# Antibody Fv variants against a Nonomuraea cupin

The target was a quercetin dioxygenase-like cupin family protein from Nonomuraea.

Target sequence: MTEHGDIQMLQVDEVEAVEVATGIVRRGLPVTEWARGWMYDFAPGAEWPEVDVHEGEERYYVVSGEFIDNGRRLGPGSYVVFAPGSAHRPRTETGARMLGISILPR

Starting Fv, numbered sequentially along each chain: VH: QVQLVQSGAEVKKPGASVKVSCKAFGYKISAYQMHWVRQAPGQGLEWVGWIMNVGNNTKYAQKFQGRVTMTRDTSISTAYMELSRLRSDDTAVYYCARNNYLGERDWLDVWGQGTMVTVSS VL: DIQMTQSPSSVSASVGDRVTIACRASQDIYRNLNWYQQRPGKAPQLLIYAASRLQSGVPSRFSGSGSGTDFTLTINSLQPEDFATYYCQQGIGMPFTFGGGTKLEIK

Here is the predicted structure of the unmutated complex.
């Protein structure tokens, strides 16, 4: 209710999914000037549309399924940190879900 | 279908204020950030500012700092830009634009039709 | 602020021609470059995002390329509806900044 120090609480699965690329849907979580949160669901065989180069820090946690990213297979519980300047192009063979946060560059 | 519909044209005198509305259809405005961009007659595009998708955090171009306020009312799916102490060089079409994103890429995928603000004595 | 420089400022061309428009950023913006089309009297419309990705519904005769500081919009086989003004825009940081525009006119 206040204009400052807002607290945003939500159930991620209640957030509308939006298809952002073939086989990839996003639930857009709160975005601030410091960071943005997101949940991605990849259908079987989906791949990020291009090499993703990070200008800021990104982190993700594999909620379900398995991602193949930078030559590694990442199952549920995997936690990954991408420093500024890193690059990757995640994909999945069987379908997978990741929860993440992007720290926005200044 | 996603659409941004803006309020109608305004004629104002120098020193007055204007508040432009931008109503969103087909999506929840809390899901996307919003930008305001203006275009003076015969000129290019100039960024005015931005409001985040959640909460009330904003950032404004330096030249508008202190004269512009961006807000939204999620209950009626509407964003607002208010510009005060108008002067003749504020005459422009003002656009709202939705910030879509994927990863760290940002782009303005949906634009309102524009609101002409004319400042004349 | 990141300055965006477009060239040329205007181009005269005929239907069926191939046109190339250049955009240069004052610093490395990686692939954070978007292109917009603005027809006379209309709002800008997104054409290309992330340097080379076509927005849904955009004809394949449009293409974008580049990374770092130098970017290109190419229109193959111009159609009558392509005569408009084109703007590049960096999306890496606020304030978002636009190129000065390239007006594409019928010859």
């Amino acid at each position: 209710m206040t204009e400052h120090g807002d607290i945003q609480m939500l159930q991620v699965d209640e957030v509308e999914a939006v298809e952002v690329a073939t086989g990839i849907v996003r639930r857009g979580l709160p975005v601030t000037e410091w960071a943005r949160g997101w949940m991605y669901d990849f259908a079987p065989g989906a791949e990020w549309p291009e090499v993703d180069v990070h200008e800021g820090e990104e982190r993700y946690y594999v909620v379900s399924g398995e991602f193949i990213d930078n030559g590694r297979r990442l199952g549920p519980g995997s936690y990954v940190v991408f420093a500024p300047g890193s690059a990757h192009r995640p994909r999945t063979e069987t379908g997978a879900r990741m929860l993440g946060i992007s720290i926005l560059p200044r | 279908q996603v659409q941004l519909v803006q309020s109608g044209a305004e004629v104002k005198k120098p020193g007055a204020s204007v508040k432009v509305s931008c109503k969103a259809f087909g999506y929840k405005i809390s899901a996307y950030q919003m930008h305001w961009v203006r275009q003076a007659p015969g000129q290019g595009l100039e960024w005015v500012g931005w409001i985040m998708n959640v909460g009330n955090n904003t950032k404004y171009a330096q030249k508008f700092q202190g004269r512009v306020t961006m807000t939204r009312d999620t209950s009626i799916s509407t964003a607002y830009m208010e510009l005060s102490r108008l002067r003749s060089d504020d005459t422009a079409v003002y656009y709202c634009a939705r910030n879509n994103y994927l990863g760290e890429r940002d782009w303005l995928d949906v634009w309102g039709q524009g609101t002409m603000v004319t400042v004349s004595s | 602020d990141i300055q965006m420089t477009q060239s040329p400022s205007s181009v005269s061309a005929s239907v069926g021609d191939r046109v190339t428009i250049a955009c240069r950023a004052s610093q490395d913006i990686y692939r954070n470059l978007n292109w917009y089309q603005q027809r006379p009297g209309k709002a800008p419309q997104l054409l290309i995002y992330a340097a080379s990705r076509l927005q849904s519904g955009v004809p394949s005769r449009f293409s974008g390329s580049g990374s770092g500081t130098d970017f290109t919009l190419t229109i193959n086989s111009l159609q009558p509806e392509d005569f408009a003004t084109y703007y590049c825009q960096q999306g890496i940081g606020m304030p978002f900044t636009f190129g000065g525009g390239t007006k594409l006119e019928i010859k």

All structures and binding outcomes here were computed predictions, not measurements.

## 1. Heavy-chain Tyr101

Lysine went in place of heavy-chain Tyr101 in CDR-H3, which lay against target Arg26 and Arg36 and made a backbone hydrogen bond to Arg26. Modeling suggested looser binding, so the starting design remained the current lead. No reliable pose emerged, but a positive charge probably suited those arginines poorly.

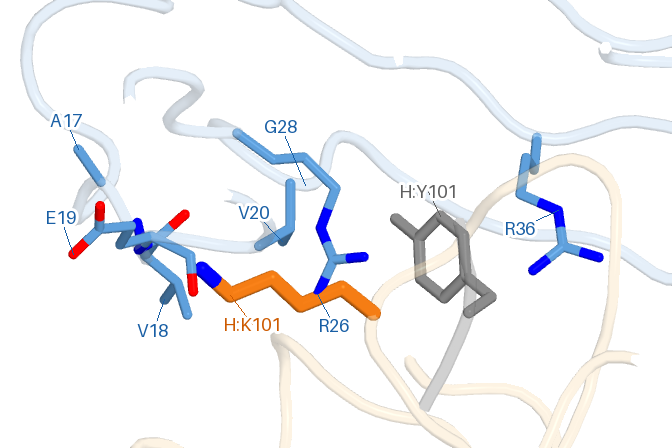
Lysine (orange) in place of heavy-chain Tyr101 (gray), overlaid on the earlier pose, with target residues including Arg26 and Arg36 in blue. Dashes in these pictures mark polar contacts in a single prediction; the description keeps to bonds found in a majority of the models.

## 2. Heavy-chain Gln33 and light-chain Asn32

This trial put aspartate in place of heavy-chain Gln33 (CDR-H1), which touched target Val31, and phenylalanine in place of light-chain Asn32 (CDR-L1), which hydrogen-bonded to target Glu55. Predicted affinity rose sharply, and both swaps were kept.

The pose shifted. Light-chain Phe32 rested against target Glu55 and Pro105, while heavy-chain Asp33 only grazed target Val31, which now met heavy-chain Trp50 and Met52. Heavy-chain Glu104 traded contact with target His54 and Gly56 for Pro105 and escaped the like charge of Glu55. More nonpolar contact and less repulsion plausibly helped, though neither swap could be credited alone.

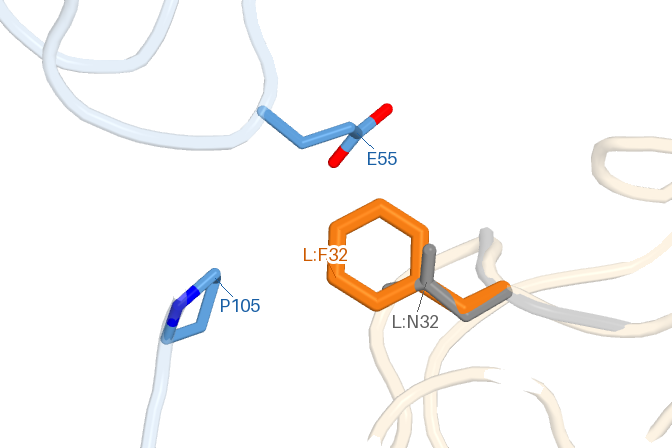
Phenylalanine in place of light-chain Asn32 near target Glu55 and Pro105, with the old binder overlaid on the new pose.

## 3. Heavy-chain Arg105

Serine went in place of heavy-chain Arg105 in CDR-H3, which hydrogen-bonded to the backbone of target Val53. The computed call was worse than the current lead, so arginine stayed. Serine held no consistent target contact, probably for lack of reach.

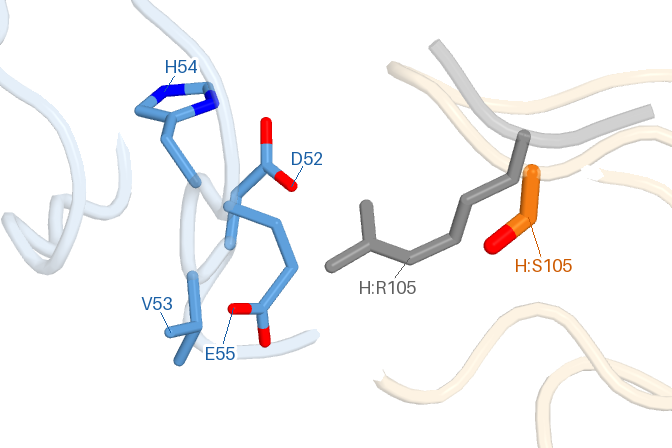
Serine in place of heavy-chain Arg105, with target Asp52 through Glu55.

## 4. Heavy-chain Ser30 and Asp106

Asparagine went in place of heavy-chain Ser30 (CDR-H1), which grazed target Glu16, and glycine in place of heavy-chain Asp106 (CDR-H3), which formed a salt bridge with target Arg36. In simulations, this variant bound far less favorably than the current lead and was dropped. It had no dependable pose. Removing the salt bridge was a plausible cause, but the swaps were never separated.

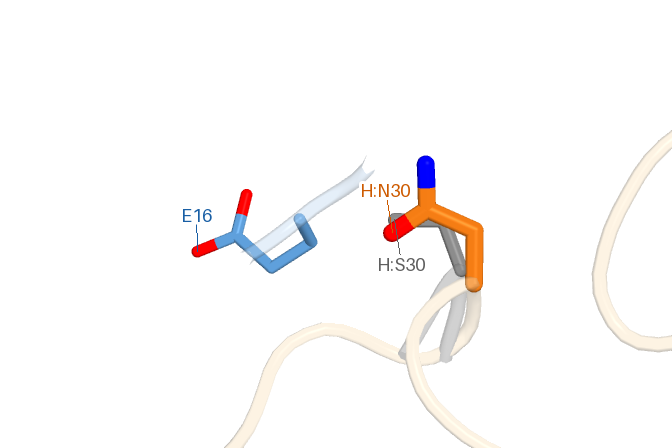
Asparagine in place of heavy-chain Ser30 near target Glu16, overlaid on the earlier pose.

## 5. Heavy-chain Lys59

Next came tyrosine in place of heavy-chain Lys59 in CDR-H2, which just brushed target Glu33. The swap was predicted to leave a weaker binder and was not kept. Tyrosine reached target Met1 and Thr2, and heavy-chain Asn57 gained a hydrogen bond to target Gln8. These added contacts did not explain the decline.

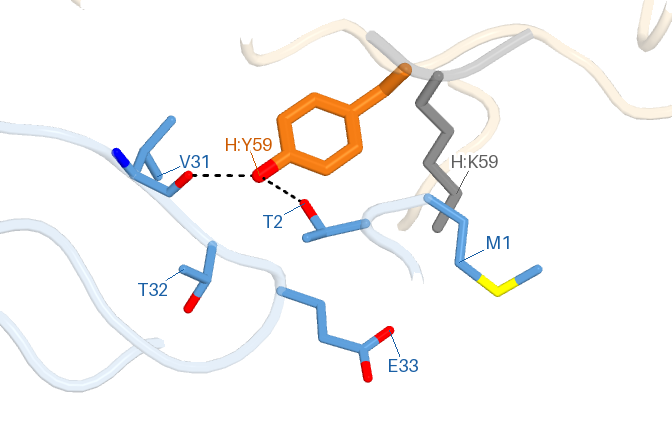
Tyrosine in place of heavy-chain Lys59, with target Met1, Thr2 and Glu33.

## 6. Heavy-chain Asn53

Histidine went in place of heavy-chain Asn53 in CDR-H2, which hardly reached target Gly28. This Fv was predicted to bind much more tightly and became the current lead.

Histidine lay against target Gly28 and hydrogen-bonded to its backbone. Heavy-chain Ser30 also gained a hydrogen bond to target Glu16, and heavy-chain Val54 met target Val15. Glycine leaves its backbone accessible, which likely suited a flat, hydrogen-bonding ring.

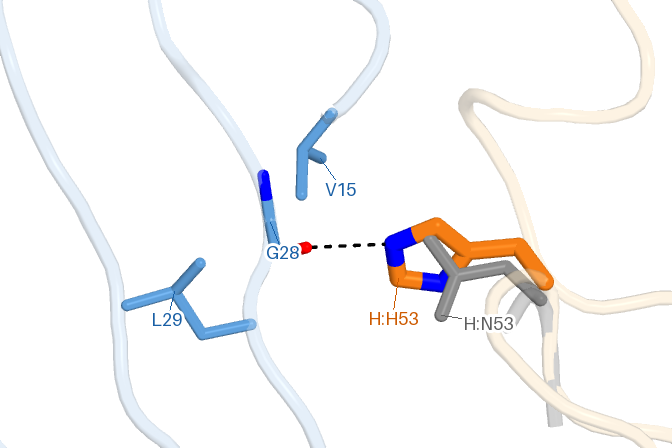
Histidine in place of heavy-chain Asn53, with target Val15, Gly28 and Leu29.

## 7. Light-chain Arg31

This trial put asparagine in place of light-chain Arg31 in CDR-L1, which leaned on target Glu55 and formed a salt bridge with it. The modeled complex suggested little change in binding, and arginine stayed.

Asparagine made no lasting contact, but light-chain Tyr30 met target Glu55, and heavy-chain Arg105 moved its salt bridge from target Asp52 to Glu55. That may have compensated.

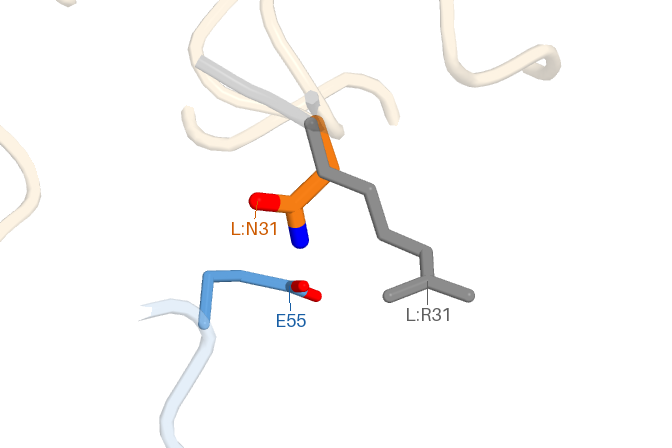
Asparagine in place of light-chain Arg31, with target Glu55.

## 8. Heavy-chain Tyr101

Isoleucine went in place of heavy-chain Tyr101, which still touched target Arg26 and Arg36 and now had an additional hydrogen bond to Arg26. Expected affinity fell steeply, and the swap was dropped. No trustworthy pose emerged. Together with the lysine result, this suggested that the arginines favored an aromatic face over an aliphatic chain.

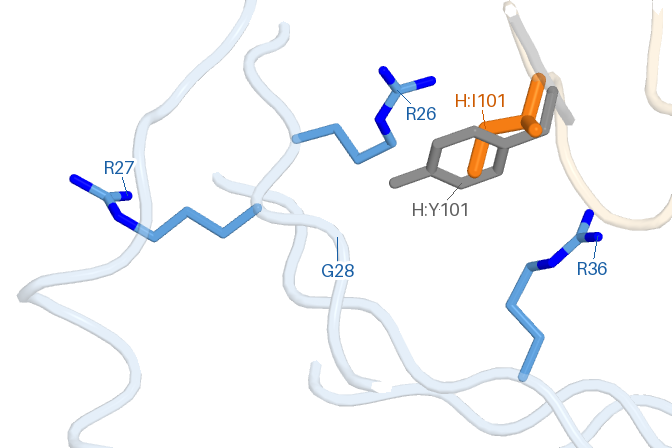
Isoleucine in place of heavy-chain Tyr101, with target Arg26, Gly28 and Arg36.

## 9. Heavy-chain Asp33

Leucine went in place of heavy-chain Asp33, which only skimmed target Val31. The computed call was far worse, so aspartate stayed.

Leucine settled against target Val31, but heavy-chain Tyr101 lost a hydrogen bond to target Arg26 and its contact with Arg36, and heavy-chain Leu102 left target Trp48. Closer contact here apparently came at the expense of CDR-H3.

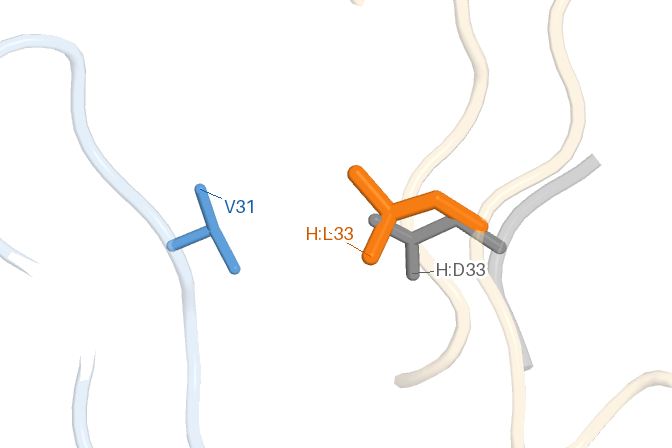
Leucine in place of heavy-chain Asp33, with target Val31.

## 10. Heavy-chain Ala31

Next was histidine in place of heavy-chain Ala31 in CDR-H1, which sat against target Glu16. The simulated variant bound much less favorably and was discarded. Histidine touched target Glu16 and Val18, while heavy-chain Val54 lost target Leu10. The larger ring may have displaced neighboring contacts, though that hardly explained so large a drop.

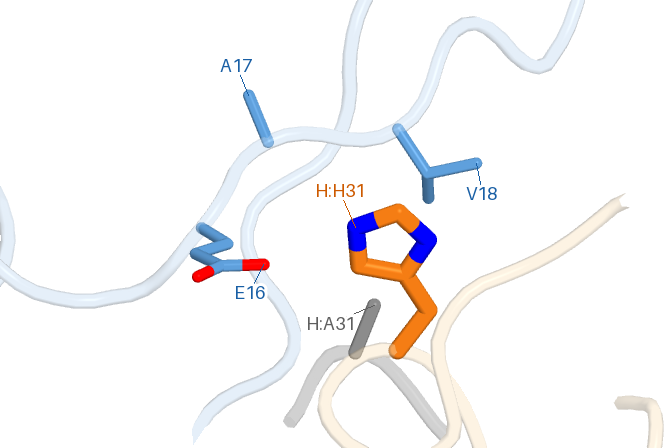
Histidine in place of heavy-chain Ala31, with target Glu16 through Val18.

## 11. Heavy-chain Asn57

Glutamine went in place of heavy-chain Asn57 in CDR-H2, which hydrogen-bonded to target Gln8. The swap was predicted to leave an about equally good binder, and the current lead stood. Glutamine touched target Gln8 and bonded to Asp6 instead, probably an even trade.

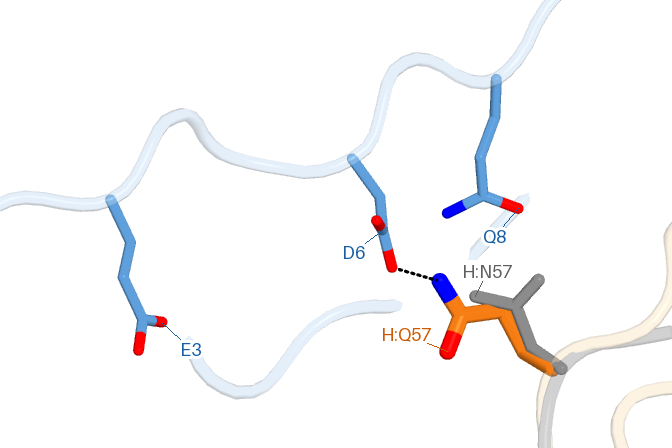
Glutamine in place of heavy-chain Asn57, with target Glu3, Asp6 and Gln8.

## 12. Light-chain Arg53

This trial put lysine in place of light-chain Arg53 in CDR-L2, the salt-bridge partner of target Glu50. The Fv was expected to bind much like the current lead, so arginine stayed. Lysine kept the bridge, suggesting that either positive side chain served.

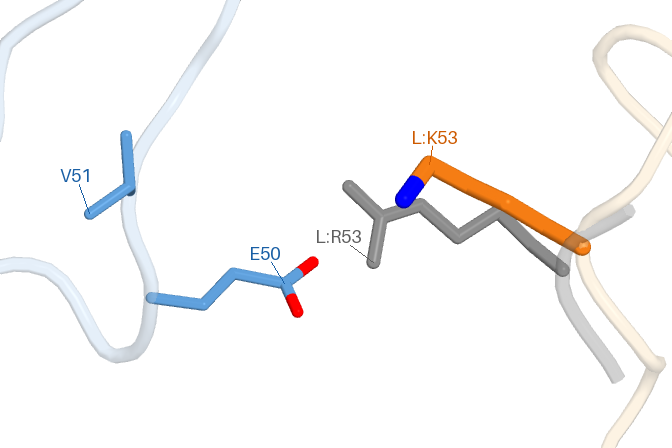
Lysine in place of light-chain Arg53, with target Glu50 and Val51.

## 13. Heavy-chain Tyr101

Tryptophan went in place of heavy-chain Tyr101, which hydrogen-bonded to target Arg26 and lay against it and Arg36. The modeled complex suggested tighter binding, making this the current lead.

Of the hydrogen bonds, only the backbone one remained, but tryptophan touched target Gly28 and Trp38 as well as both arginines. Its broader ring likely covered the patch better, consistent with the poor showing of nonaromatic lysine and isoleucine.

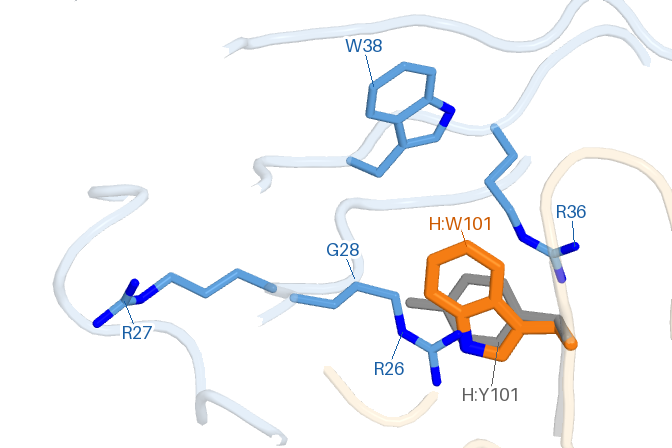
Tryptophan in place of heavy-chain Tyr101, with target Arg26, Gly28, Arg36 and Trp38.

## 14. Heavy-chain Glu104

Histidine went in place of heavy-chain Glu104 in CDR-H3, which touched target Glu55 and Pro105 and hydrogen-bonded to the Glu55 backbone. Predicted affinity roughly stayed put, and glutamate was retained.

Histidine bonded to the backbone of target Gly56 and touched Gly56, Ser102, Leu104 and Pro105. Heavy-chain Arg105 gained a salt bridge to target Glu55, but heavy-chain Trp50 lost target Val31, perhaps canceling the gains.

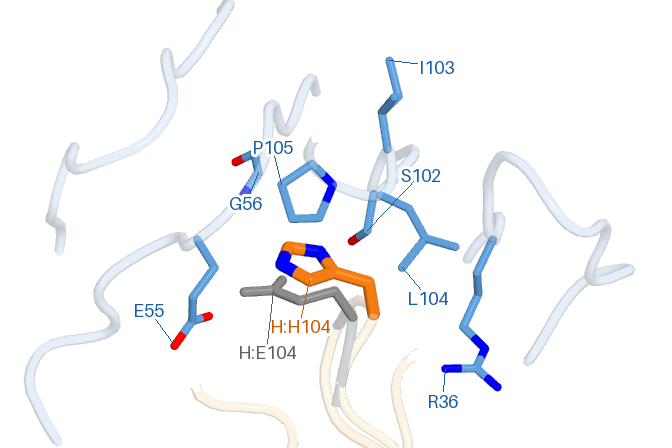
Histidine in place of heavy-chain Glu104, with target Glu55, Gly56 and Ser102 through Pro105.

## 15. Light-chain Tyr30

Next came phenylalanine in place of light-chain Tyr30 in CDR-L1, which rested on target Pro105. The computed call was no real difference, so tyrosine stayed. The proline contact persisted, suggesting that the hydroxyl contributed little.

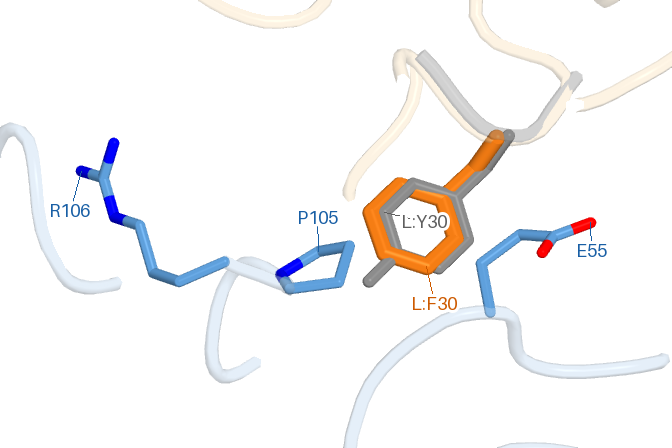
Phenylalanine in place of light-chain Tyr30, with target Glu55, Pro105 and Arg106.

## 16. Heavy-chain Gly103

Valine went in place of heavy-chain Gly103 in CDR-H3, whose backbone hydrogen-bonded to target Arg36. In simulations, the variant bound far less favorably and was dropped.

The bond survived, while target Pro105 lost heavy-chain Glu104 and gained light-chain Ile92. Those changes explained little; the loop possibly needed glycine's small size or backbone freedom.

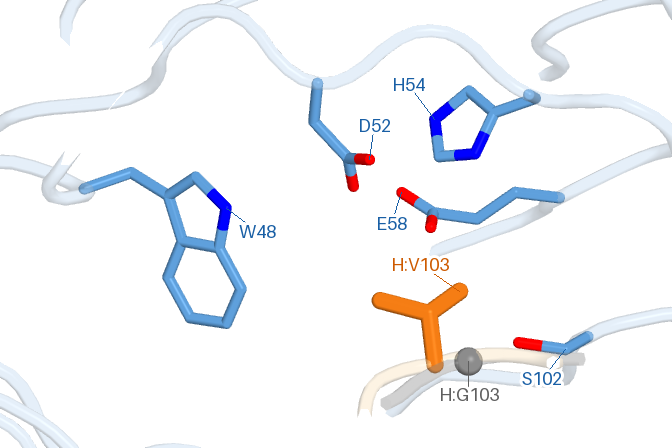
Valine in place of heavy-chain Gly103, with target Trp48, Asp52 and His54.

## 17. Heavy-chain Asn57

Isoleucine went in place of heavy-chain Asn57, which in the current lead only grazed target Gln8. The swap was predicted to leave a comparable binder and was not kept. Isoleucine made fuller contact with Gln8, but as with glutamine, the position seemed tolerant.

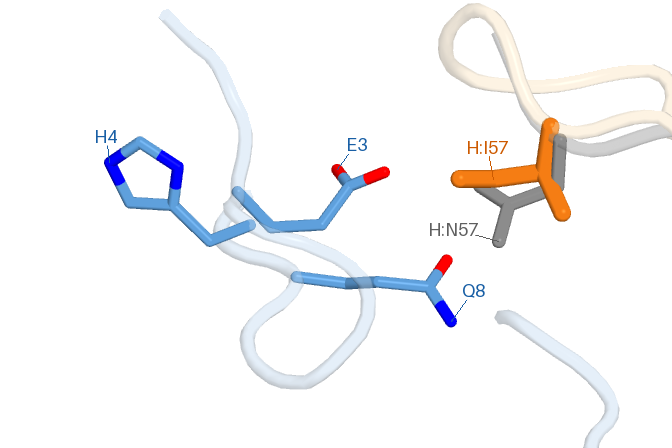
Isoleucine in place of heavy-chain Asn57, with target Glu3, His4 and Gln8.

## What the predictions favored

The best design came from trial 13 and carried heavy-chain Asp33, His53 and Trp101 plus light-chain Phe32. It was predicted to bind far better than the start, with a confidently modeled interface.

Final sequence: VH: QVQLVQSGAEVKKPGASVKVSCKAFGYKISAYDMHWVRQAPGQGLEWVGWIMHVGNNTKYAQKFQGRVTMTRDTSISTAYMELSRLRSDDTAVYYCARNNWLGERDWLDVWGQGTMVTVSS VL: DIQMTQSPSSVSASVGDRVTIACRASQDIYRFLNWYQQRPGKAPQLLIYAASRLQSGVPSRFSGSGSGTDFTLTINSLQPEDFATYYCQQGIGMPFTFGGGTKLEIK

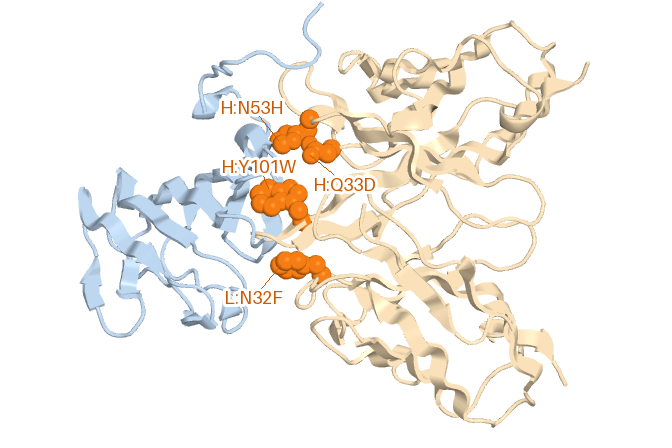
The final complex, with the target pale blue, the binder pale orange and side chains that differ from the start as orange spheres.

The predictions favored a broad aromatic at heavy-chain 101 against target Arg26 and Arg36, and a hydrogen-bonding ring at heavy-chain 53 against target Gly28. Light-chain Phe32, beside target Glu55 and Pro105, was favored jointly with heavy-chain Asp33. Nonpolar heavy-chain Trp50, Met52 and Val54 covered target Leu10, Val15, Pro30 and Val31. Salt bridges joined heavy-chain Arg105, heavy-chain Asp106 and light-chain Arg53 to target Asp52, Arg36 and Glu50, respectively.

Heavy-chain 57 and 104 and light-chain 30, 31 and 53 tolerated the swaps tried. On the heavy chain, the models disfavored nonaromatic residues at 101, added bulk at 31 or 103, leucine at 33, tyrosine at 59, serine at 105, and asparagine at 30 combined with glycine at 106. Extra contact alone was not enough to improve predicted binding.